Tuning a minibinder against a halobacterial Nudix protein

The starting design is a 64-residue minibinder with two helices and an N-terminal loop. It lies across a set of strands and a neighbouring helix of its target, a Nudix hydrolase domain-containing protein from Halobacteria. All structures and binding outcomes here come from computation, and none has been measured.

Target sequence: MDGRCDTTNTMSLLPGTDVHQVRLGAKARITTADRVLLVQERHADGSPFWTLPGGGVVPDESLIGGLRRELREELDCAITIDSFRETVWYAHESGMHTLTAYRIFDCHLLSAPQPNPTEGIINYQWASHDTLPATMLPQLRFAL

Starting binder: MPYAFYVTPEAGRALSEAYREQDRKVAEVFRMGISEEERDRLTRELEKELERKIQEILRRFREQ

Co-folded model of the target and the binder:
């Protein structure tokens, strides 16, 4: 399981921890009829979890360009990117000490999502805020 | 709060402030009413500035 961070825009101090790398990513918050689009992926141990679509950006691409690429790869859909919402943080407990910052954008789909198992997407759902899955990444719950 | 990644109060504060500043700037770019192409260009420049700042902070922390 990837690292756990405090609430959005807050970081807790842990003495003796080195941060060796900061990675950037983007995720899409897509809503319709008071529901939010979630995708299901697997952790390294094979256990499933729910998260927002999106992921890390690669060198030489923007956060916005990377988010469009991720939505195409993960769900075979195009999006509009309407506004910036907030940044959420992940921290690894591993010896790599990597901090990942995901910029969350409010987006709309331009076509129906088609989950791509080759990109690691097992499933998707339109989840109500009242019934968010228990296995959703906790850092993202506060961002929805 | 089992897994915070901070190493010192100073480094954590510097990282947090750098991201807050960038969040404010990115939000302003999205409010400018400019073309999507220009918005993407400005956002990319802000990302480069942030990455440079983060690497500087991490380098300072490692040298301690």
């Amino acid at each position: 399981m990837d690292g756990r961070c405090d609430t959005t825009n807050t970081m807790s101090l842990l003495p003796g921890t080195d941060v060796h790398q900061v990675r950037l990513g983007a995720k899409a918050r897509i809503t319709t009829a008071d529901r939010v689009l979630l995708v299901q992926e697997r952790h390294a141990d094979g256990s499933p979890f729910w998260t927002l679509p999106g992921g890390g950006v690669v060198p030489d691409e923007s956060l916005i360009g990377g988010l469009r690429r991720e939505l195409r790869e993960e769900l075979d859909c195009a999006i509009t990117i309407d506004s910036f919402r907030e940044t959420v943080w992940y921290a690894h407990e591993s010896g790599m000490h990597t901090l990942t910052a995901y910029r969350i954008f409010d987006c709309h789909l331009l076509s129906a999502p088609q989950p791509n198992p080759t990109e690691g997407i097992i499933n998707y759902q339109w989840a109500s805020h009242d019934t968010l899955p228990a296995t959703m990444l906790p850092q993202l719950r506060f961002a929805l | 709060m089992p897994y915070a990644f901070y190493v010192t109060p100073e480094a954590g504060r510097a990282l947090s402030e750098a991201y807050r500043e960038q969040d404010r700037k990115v939000a302003e770019v999205f409010r400018m009413g400019i073309s999507e192409e220009e918005r993407d260009r400005l956002t990319r420049e802000l990302e480069k500035e942030l990455e440079r700042k983060i690497q500087e902070i991490l380098r300072r922390f490692r040298e301690q």

The binder's first helix sets Y19, D23, V26 and F30 along the target's strands. Its second helix offers E36, R39, D40, R44 and E47 to the region around target S62, L63 and R68, while I54 and L58 meet target V22 and V19. In the binder's loop, Y3 and F5 rest against target E93 and A91, and Y6 lies along target M11, S12 and L14.

Each candidate changes the binder and is compared with the running best, initially the starting design.

Q: What happens when F30L, in the first helix, is combined with R44E, in the second?

A: The candidate is a poorer predicted binder and is set aside. F30 had filled a patch formed by target I64, I81, D82, S83 and F105, while R44 made a salt bridge to target D60 and a hydrogen bond to the backbone of target E61. The candidate cannot be placed reliably, so its contacts are unknown. Leucine may underfill the patch, and glutamate may be repelled by the acidic loop, but the two effects cannot be separated.

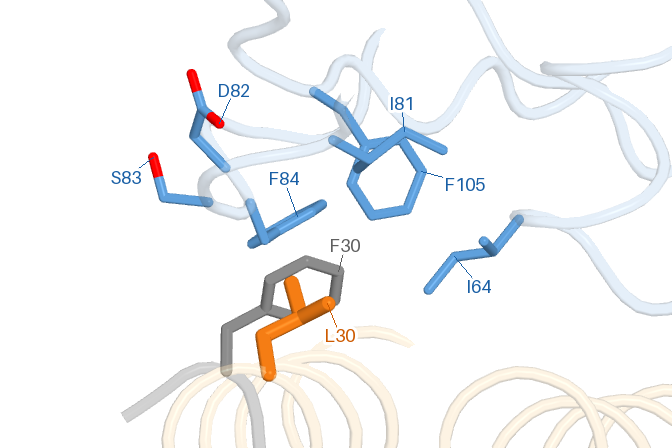
F30L near target I64, I81, F84 and F105, with the old side chain gray, the new one orange and target residues blue. Dashes in these pictures mark polar contacts in a single prediction; the text counts only contacts that most of the models share.

Q: How does F5W in the loop fare together with R62I near the C-terminus?

A: Predicted binding is about the same, and the starting design stays. F5 lay against target A91, whereas W5 meets target M11, V19 and V22 and forms a backbone hydrogen bond with that valine at 19. R62 only grazed the target, and I62 has no lasting contact. The binder moves, and its I54 and L58 lose their valine partners, so the new contacts may simply offset the lost ones.

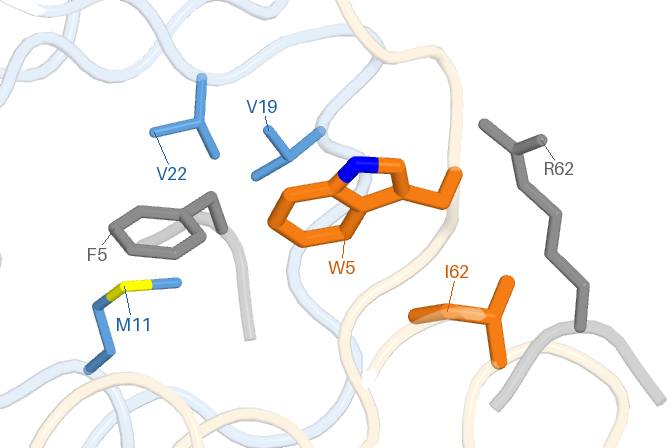
F5W and R62I with target M11, V19 and V22, the old binder laid onto the new pose.

Q: What does R44P do in the second helix?

A: There is no clear predicted gain or loss, and the change is not kept. Proline retains contact with target S62 but gives up the salt bridge to target D60 and the hydrogen bond to target E61. As the binder resettles, its L58 trades target V19 for V22. The arginine's polar contacts appear dispensable.

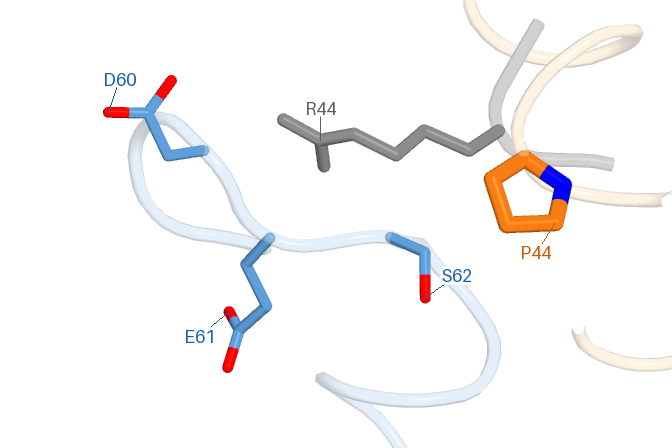
R44P beside target D60, E61 and S62.

Q: And F5Q, a polar side chain in the loop?

A: This candidate is expected to bind about as well as the running best, which stays. The ring's contact with target A91 disappears, and in a shifted arrangement Q5 only brushes target V19 and H20. An aromatic ring seems unnecessary here.

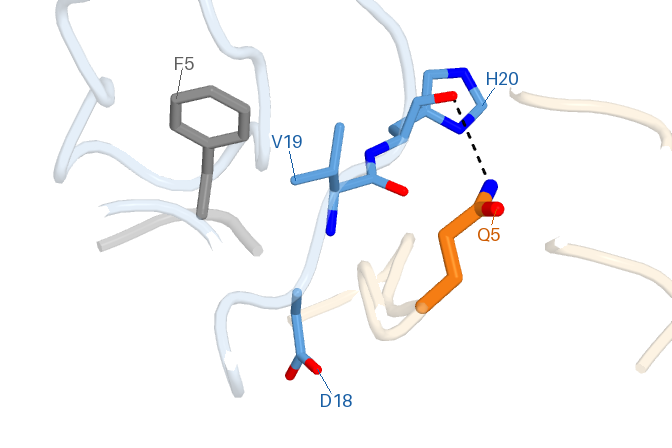
F5Q near target D18, V19 and H20, the old binder laid onto the new pose.

Q: What follows from R39Y in the second helix?

A: It brings a predicted loss and is dropped. R39 sits near the like charge of target R68, but it also donates a hydrogen bond to the backbone of target I81. No dependable placement emerges with tyrosine. That bond may be worth more than the repulsion costs, or the ring may fit badly.

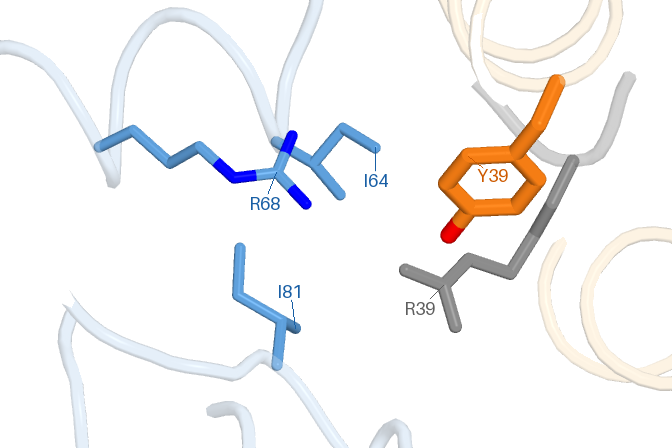
R39Y with target I64, R68 and I81.

Q: What about Y6P in the loop?

A: The result is a predicted gain, and this candidate becomes the running best. Y6 had touched target M11 and S12 and hydrogen-bonded to the backbones of target M11 and L14. P6 holds no regular contact, and the binder repositions. Lost contacts do not explain a gain, though proline restricts the backbone and may favor a more suitable path for the loop.

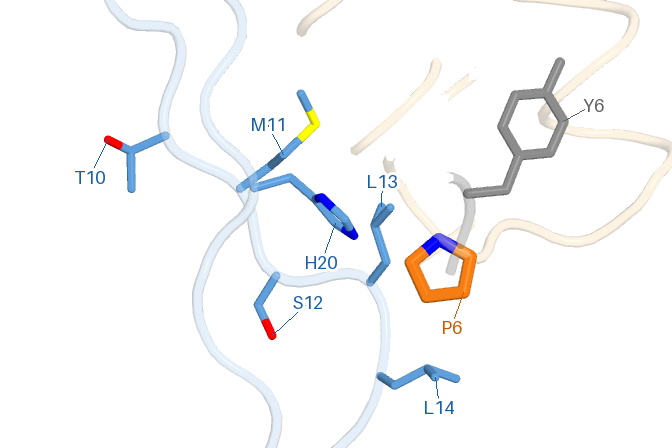
Y6P near target M11, S12, L13 and L14.

Q: With Y6P in place, what does E47F do in the second helix?

A: It is expected to be a much weaker binder and is discarded. E47 lies against target S62 and L63 and accepts a hydrogen bond from the latter's backbone. The phenylalanine version has no trustworthy placement. Its ring cannot make that bond and may crowd the start of the target's helix.

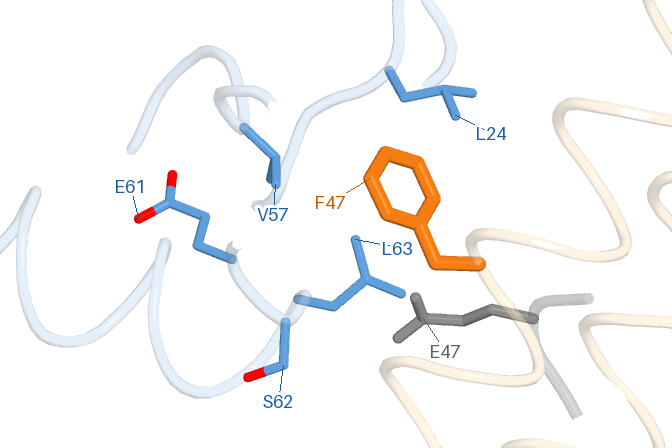
E47F near target E61, S62 and L63.

Q: How do V7I in the loop and D23F in the first helix fare together?

A: The pair gives a large predicted loss, leaving the running best in place. V7 had no consistent partner, while D23 touched target F84, hydrogen-bonded to target T87 and formed a salt bridge with target R103. The new complex is too uncertain to read. Replacing that polar network with a bulky ring is the likelier cause, although neither change is tested alone.

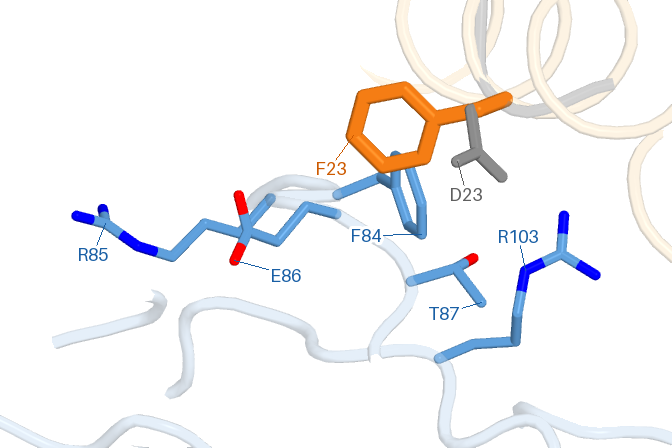
D23F with target F84, T87 and R103, the variant laid onto the earlier design's pose.

Q: What comes of A27G in the first helix with E51Q in the second?

A: This is a poorer predicted binder, so neither change is kept. Position 27 skims target F84 before and after, and Q51 lightly touches target L24 where E51 had no stable contact. The binder also moves. These contacts explain little, though glycine may destabilize the helix.

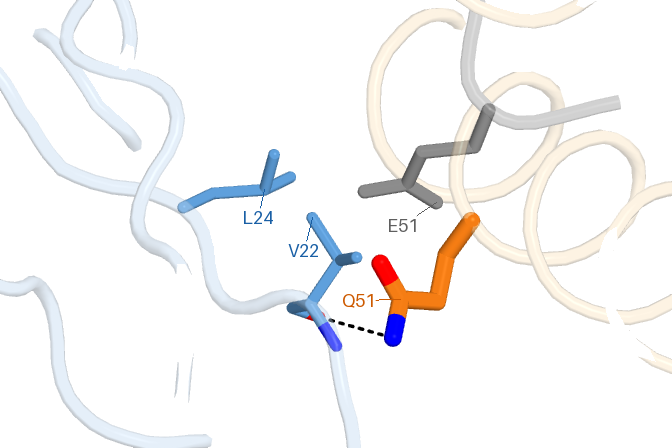
E51Q near target V22 and L24.

Q: What about Q55E and R62L, both late in the second helix?

A: Predicted binding weakens, and the pair is dropped. Neither position holds on to the target before or after, although the binder's placement changes, so direct contacts offer no explanation. Both changes make the binder more negative, which could matter against a target rich in acidic residues.

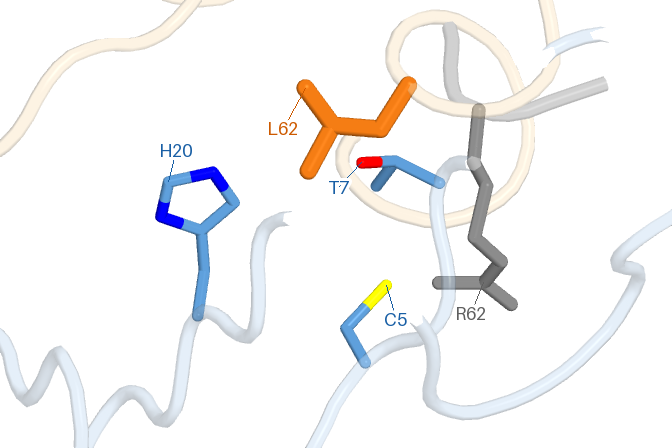
R62L with target C5, T7 and H20, the old binder laid onto the new pose.

Q: What does A4D do in the loop?

A: It gives a predicted loss and is not carried forward. A4 just reached target H20 and L99, whereas D4 makes a backbone hydrogen bond with target H20. The contacts do not account for the loss, and an added hydrogen bond is evidently no guarantee of a gain.

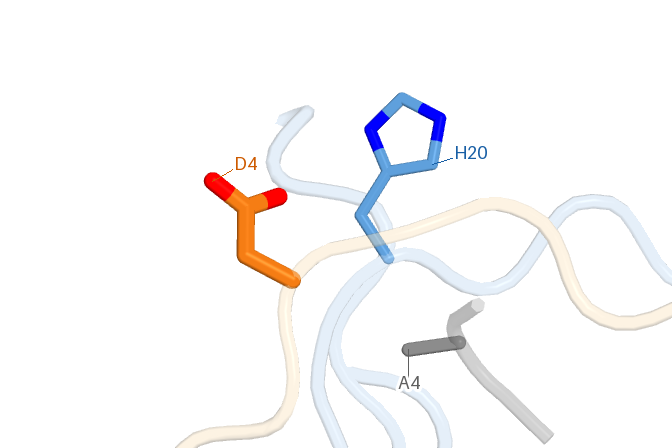
A4D beside target H20, the old binder laid onto the new pose.

Q: What happens with Y19F, which removes a hydroxyl group from the first helix?

A: The candidate is a far better predicted binder and becomes the running best. In the previous running best, Y19 rested only against target W89, but F19 nestles among target L24, T87, W89 and A101. As the binder adjusts, its P6, P9 and E51 pick up target T17, L13 and L24 respectively. Burying a hydroxyl without a partner is costly, so the plain ring probably settles more easily into this mostly nonpolar site.

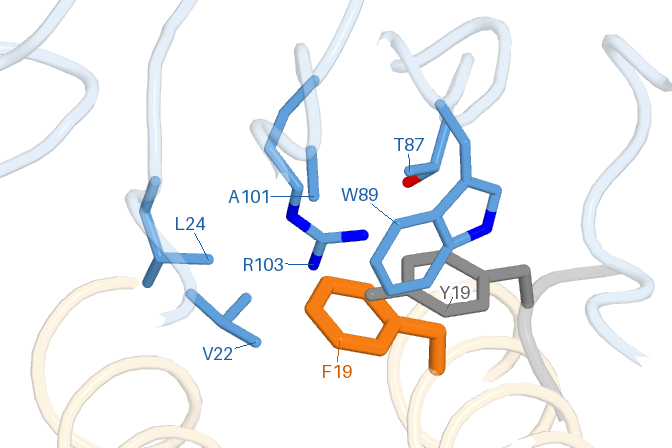
Y19F among target L24, T87, W89 and A101.

Q: With Y6P and Y19F in place, how does Y3W in the loop fare?

A: Expected binding hardly changes, and the running best stands. W3 makes fuller contact with target A91 than Y3 did, but the binder shifts and its P9 leaves target L13. One peripheral contact seems to replace another.

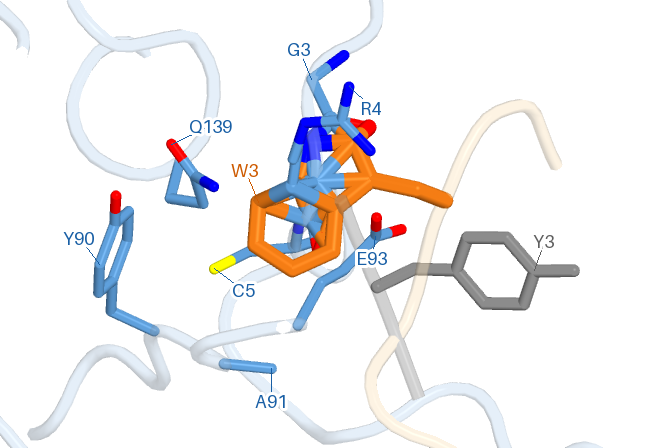
Y3W near target Y90, A91 and E93.

Q: What does A4D do on this newer background?

A: This time it is predicted to be roughly neutral, and again it is not kept. A faint contact with target A91 becomes a faint one with target H20. The binder moves, bringing F19 against target R103, while F5, P6 and P9 lose target L99, T17 and L13. The effect of a loop change apparently depends on the surrounding design.

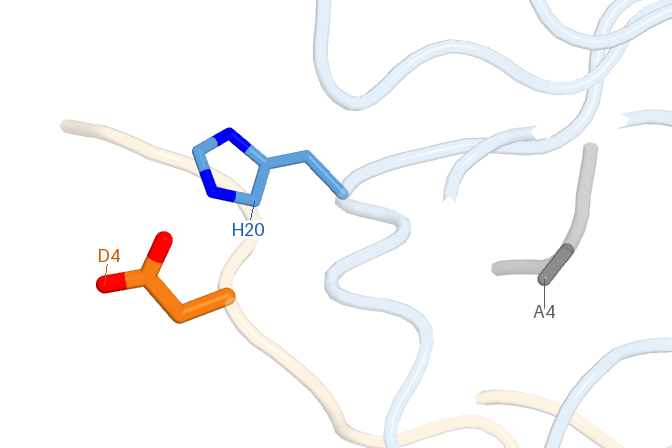
A4D near target H20, the old binder laid onto the new pose.

Q: What about F5D in the loop with A18L in the first helix?

A: Together they give a predicted gain and form the new running best. F5 had leaned on target L99, whereas D5 merely brushes target A91, and position 18 has no persistent contact either way. In the rearranged complex, binder P6, V7 and P9 lose their partners, but binder L15 reaches target L99, Q22 hydrogen-bonds to target R103, and D23 touches target E86. The benefit may come from better seating of the first helix, and neither change can take the credit alone.

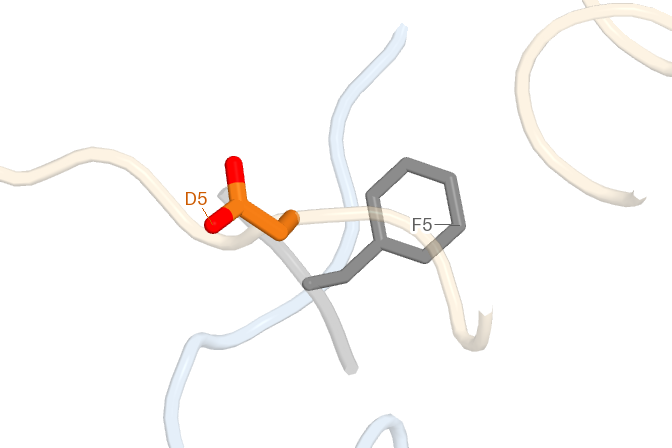
F5D, with the old binder laid onto the new pose and no target residue close enough to be drawn.

Q: What does E47Q do in the second helix?

A: Predicted binding stays level, so E47 is retained. Glutamine preserves the contacts with target S62 and L63, including the backbone hydrogen bond, and adds another to the backbone of target E61. Binder R44 also gains one to the backbone of target D60. Read alongside E47F, this suggests that shape and hydrogen bonding matter more here than charge.

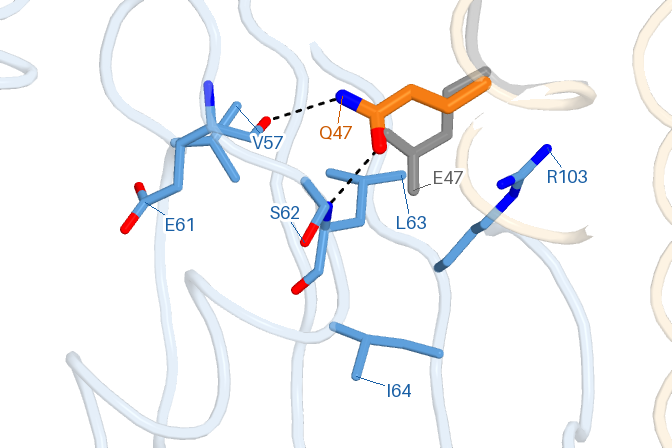
E47Q beside target E61, S62 and L63.

The best design overall carries F5D, Y6P, A18L and Y19F. It is expected to be a much stronger binder than the start, and its interface is modelled with confidence.

Final binder: MPYADPVTPEAGRALSELFREQDRKVAEVFRMGISEEERDRLTRELEKELERKIQEILRRFREQ

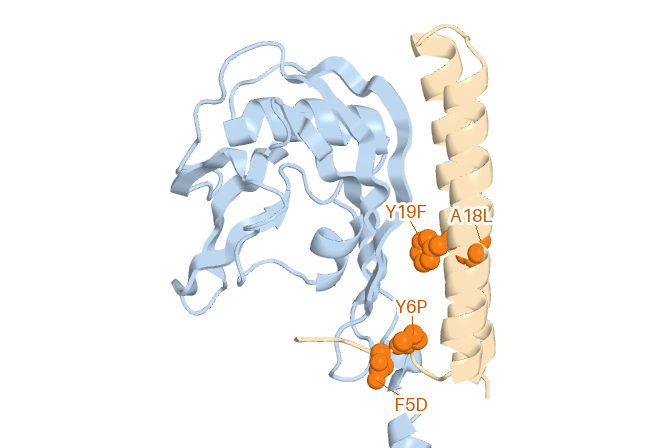
The final complex, with the target pale blue, the binder pale orange and side chains that differ from the start as orange spheres.

For this target, the predictions favor hydrophobic side chains along the exposed strands. The clearest case is phenylalanine rather than tyrosine at binder position 19, against target T87, W89 and A101. Binder L15 covers target W89 and L99, V26 meets target F84, and F30 fills the patch around target I81 and F105, while I54 and L58 cover target V22 and V19. These supporting residues are not tested singly.

The predictions also favor keeping polar partners for the target's polar groups: binder D23 for target T87, Q22 for target R103, and E36 for target R68. Exposed backbone needs attention too, with binder R39 bonding to target I81 and either glutamate or glutamine at 47 bonding to target L63.

Aromatic replacements at binder positions 39 and 47 are best avoided, as is probably one at 23, and the candidates with glycine in the first helix or a more acidic C-terminal end also bring predicted losses. Position 44 is more forgiving. In the N-terminal loop, the predictions favor proline at 6 and give little reward for extra contacts, so the two helices appear to carry the interface.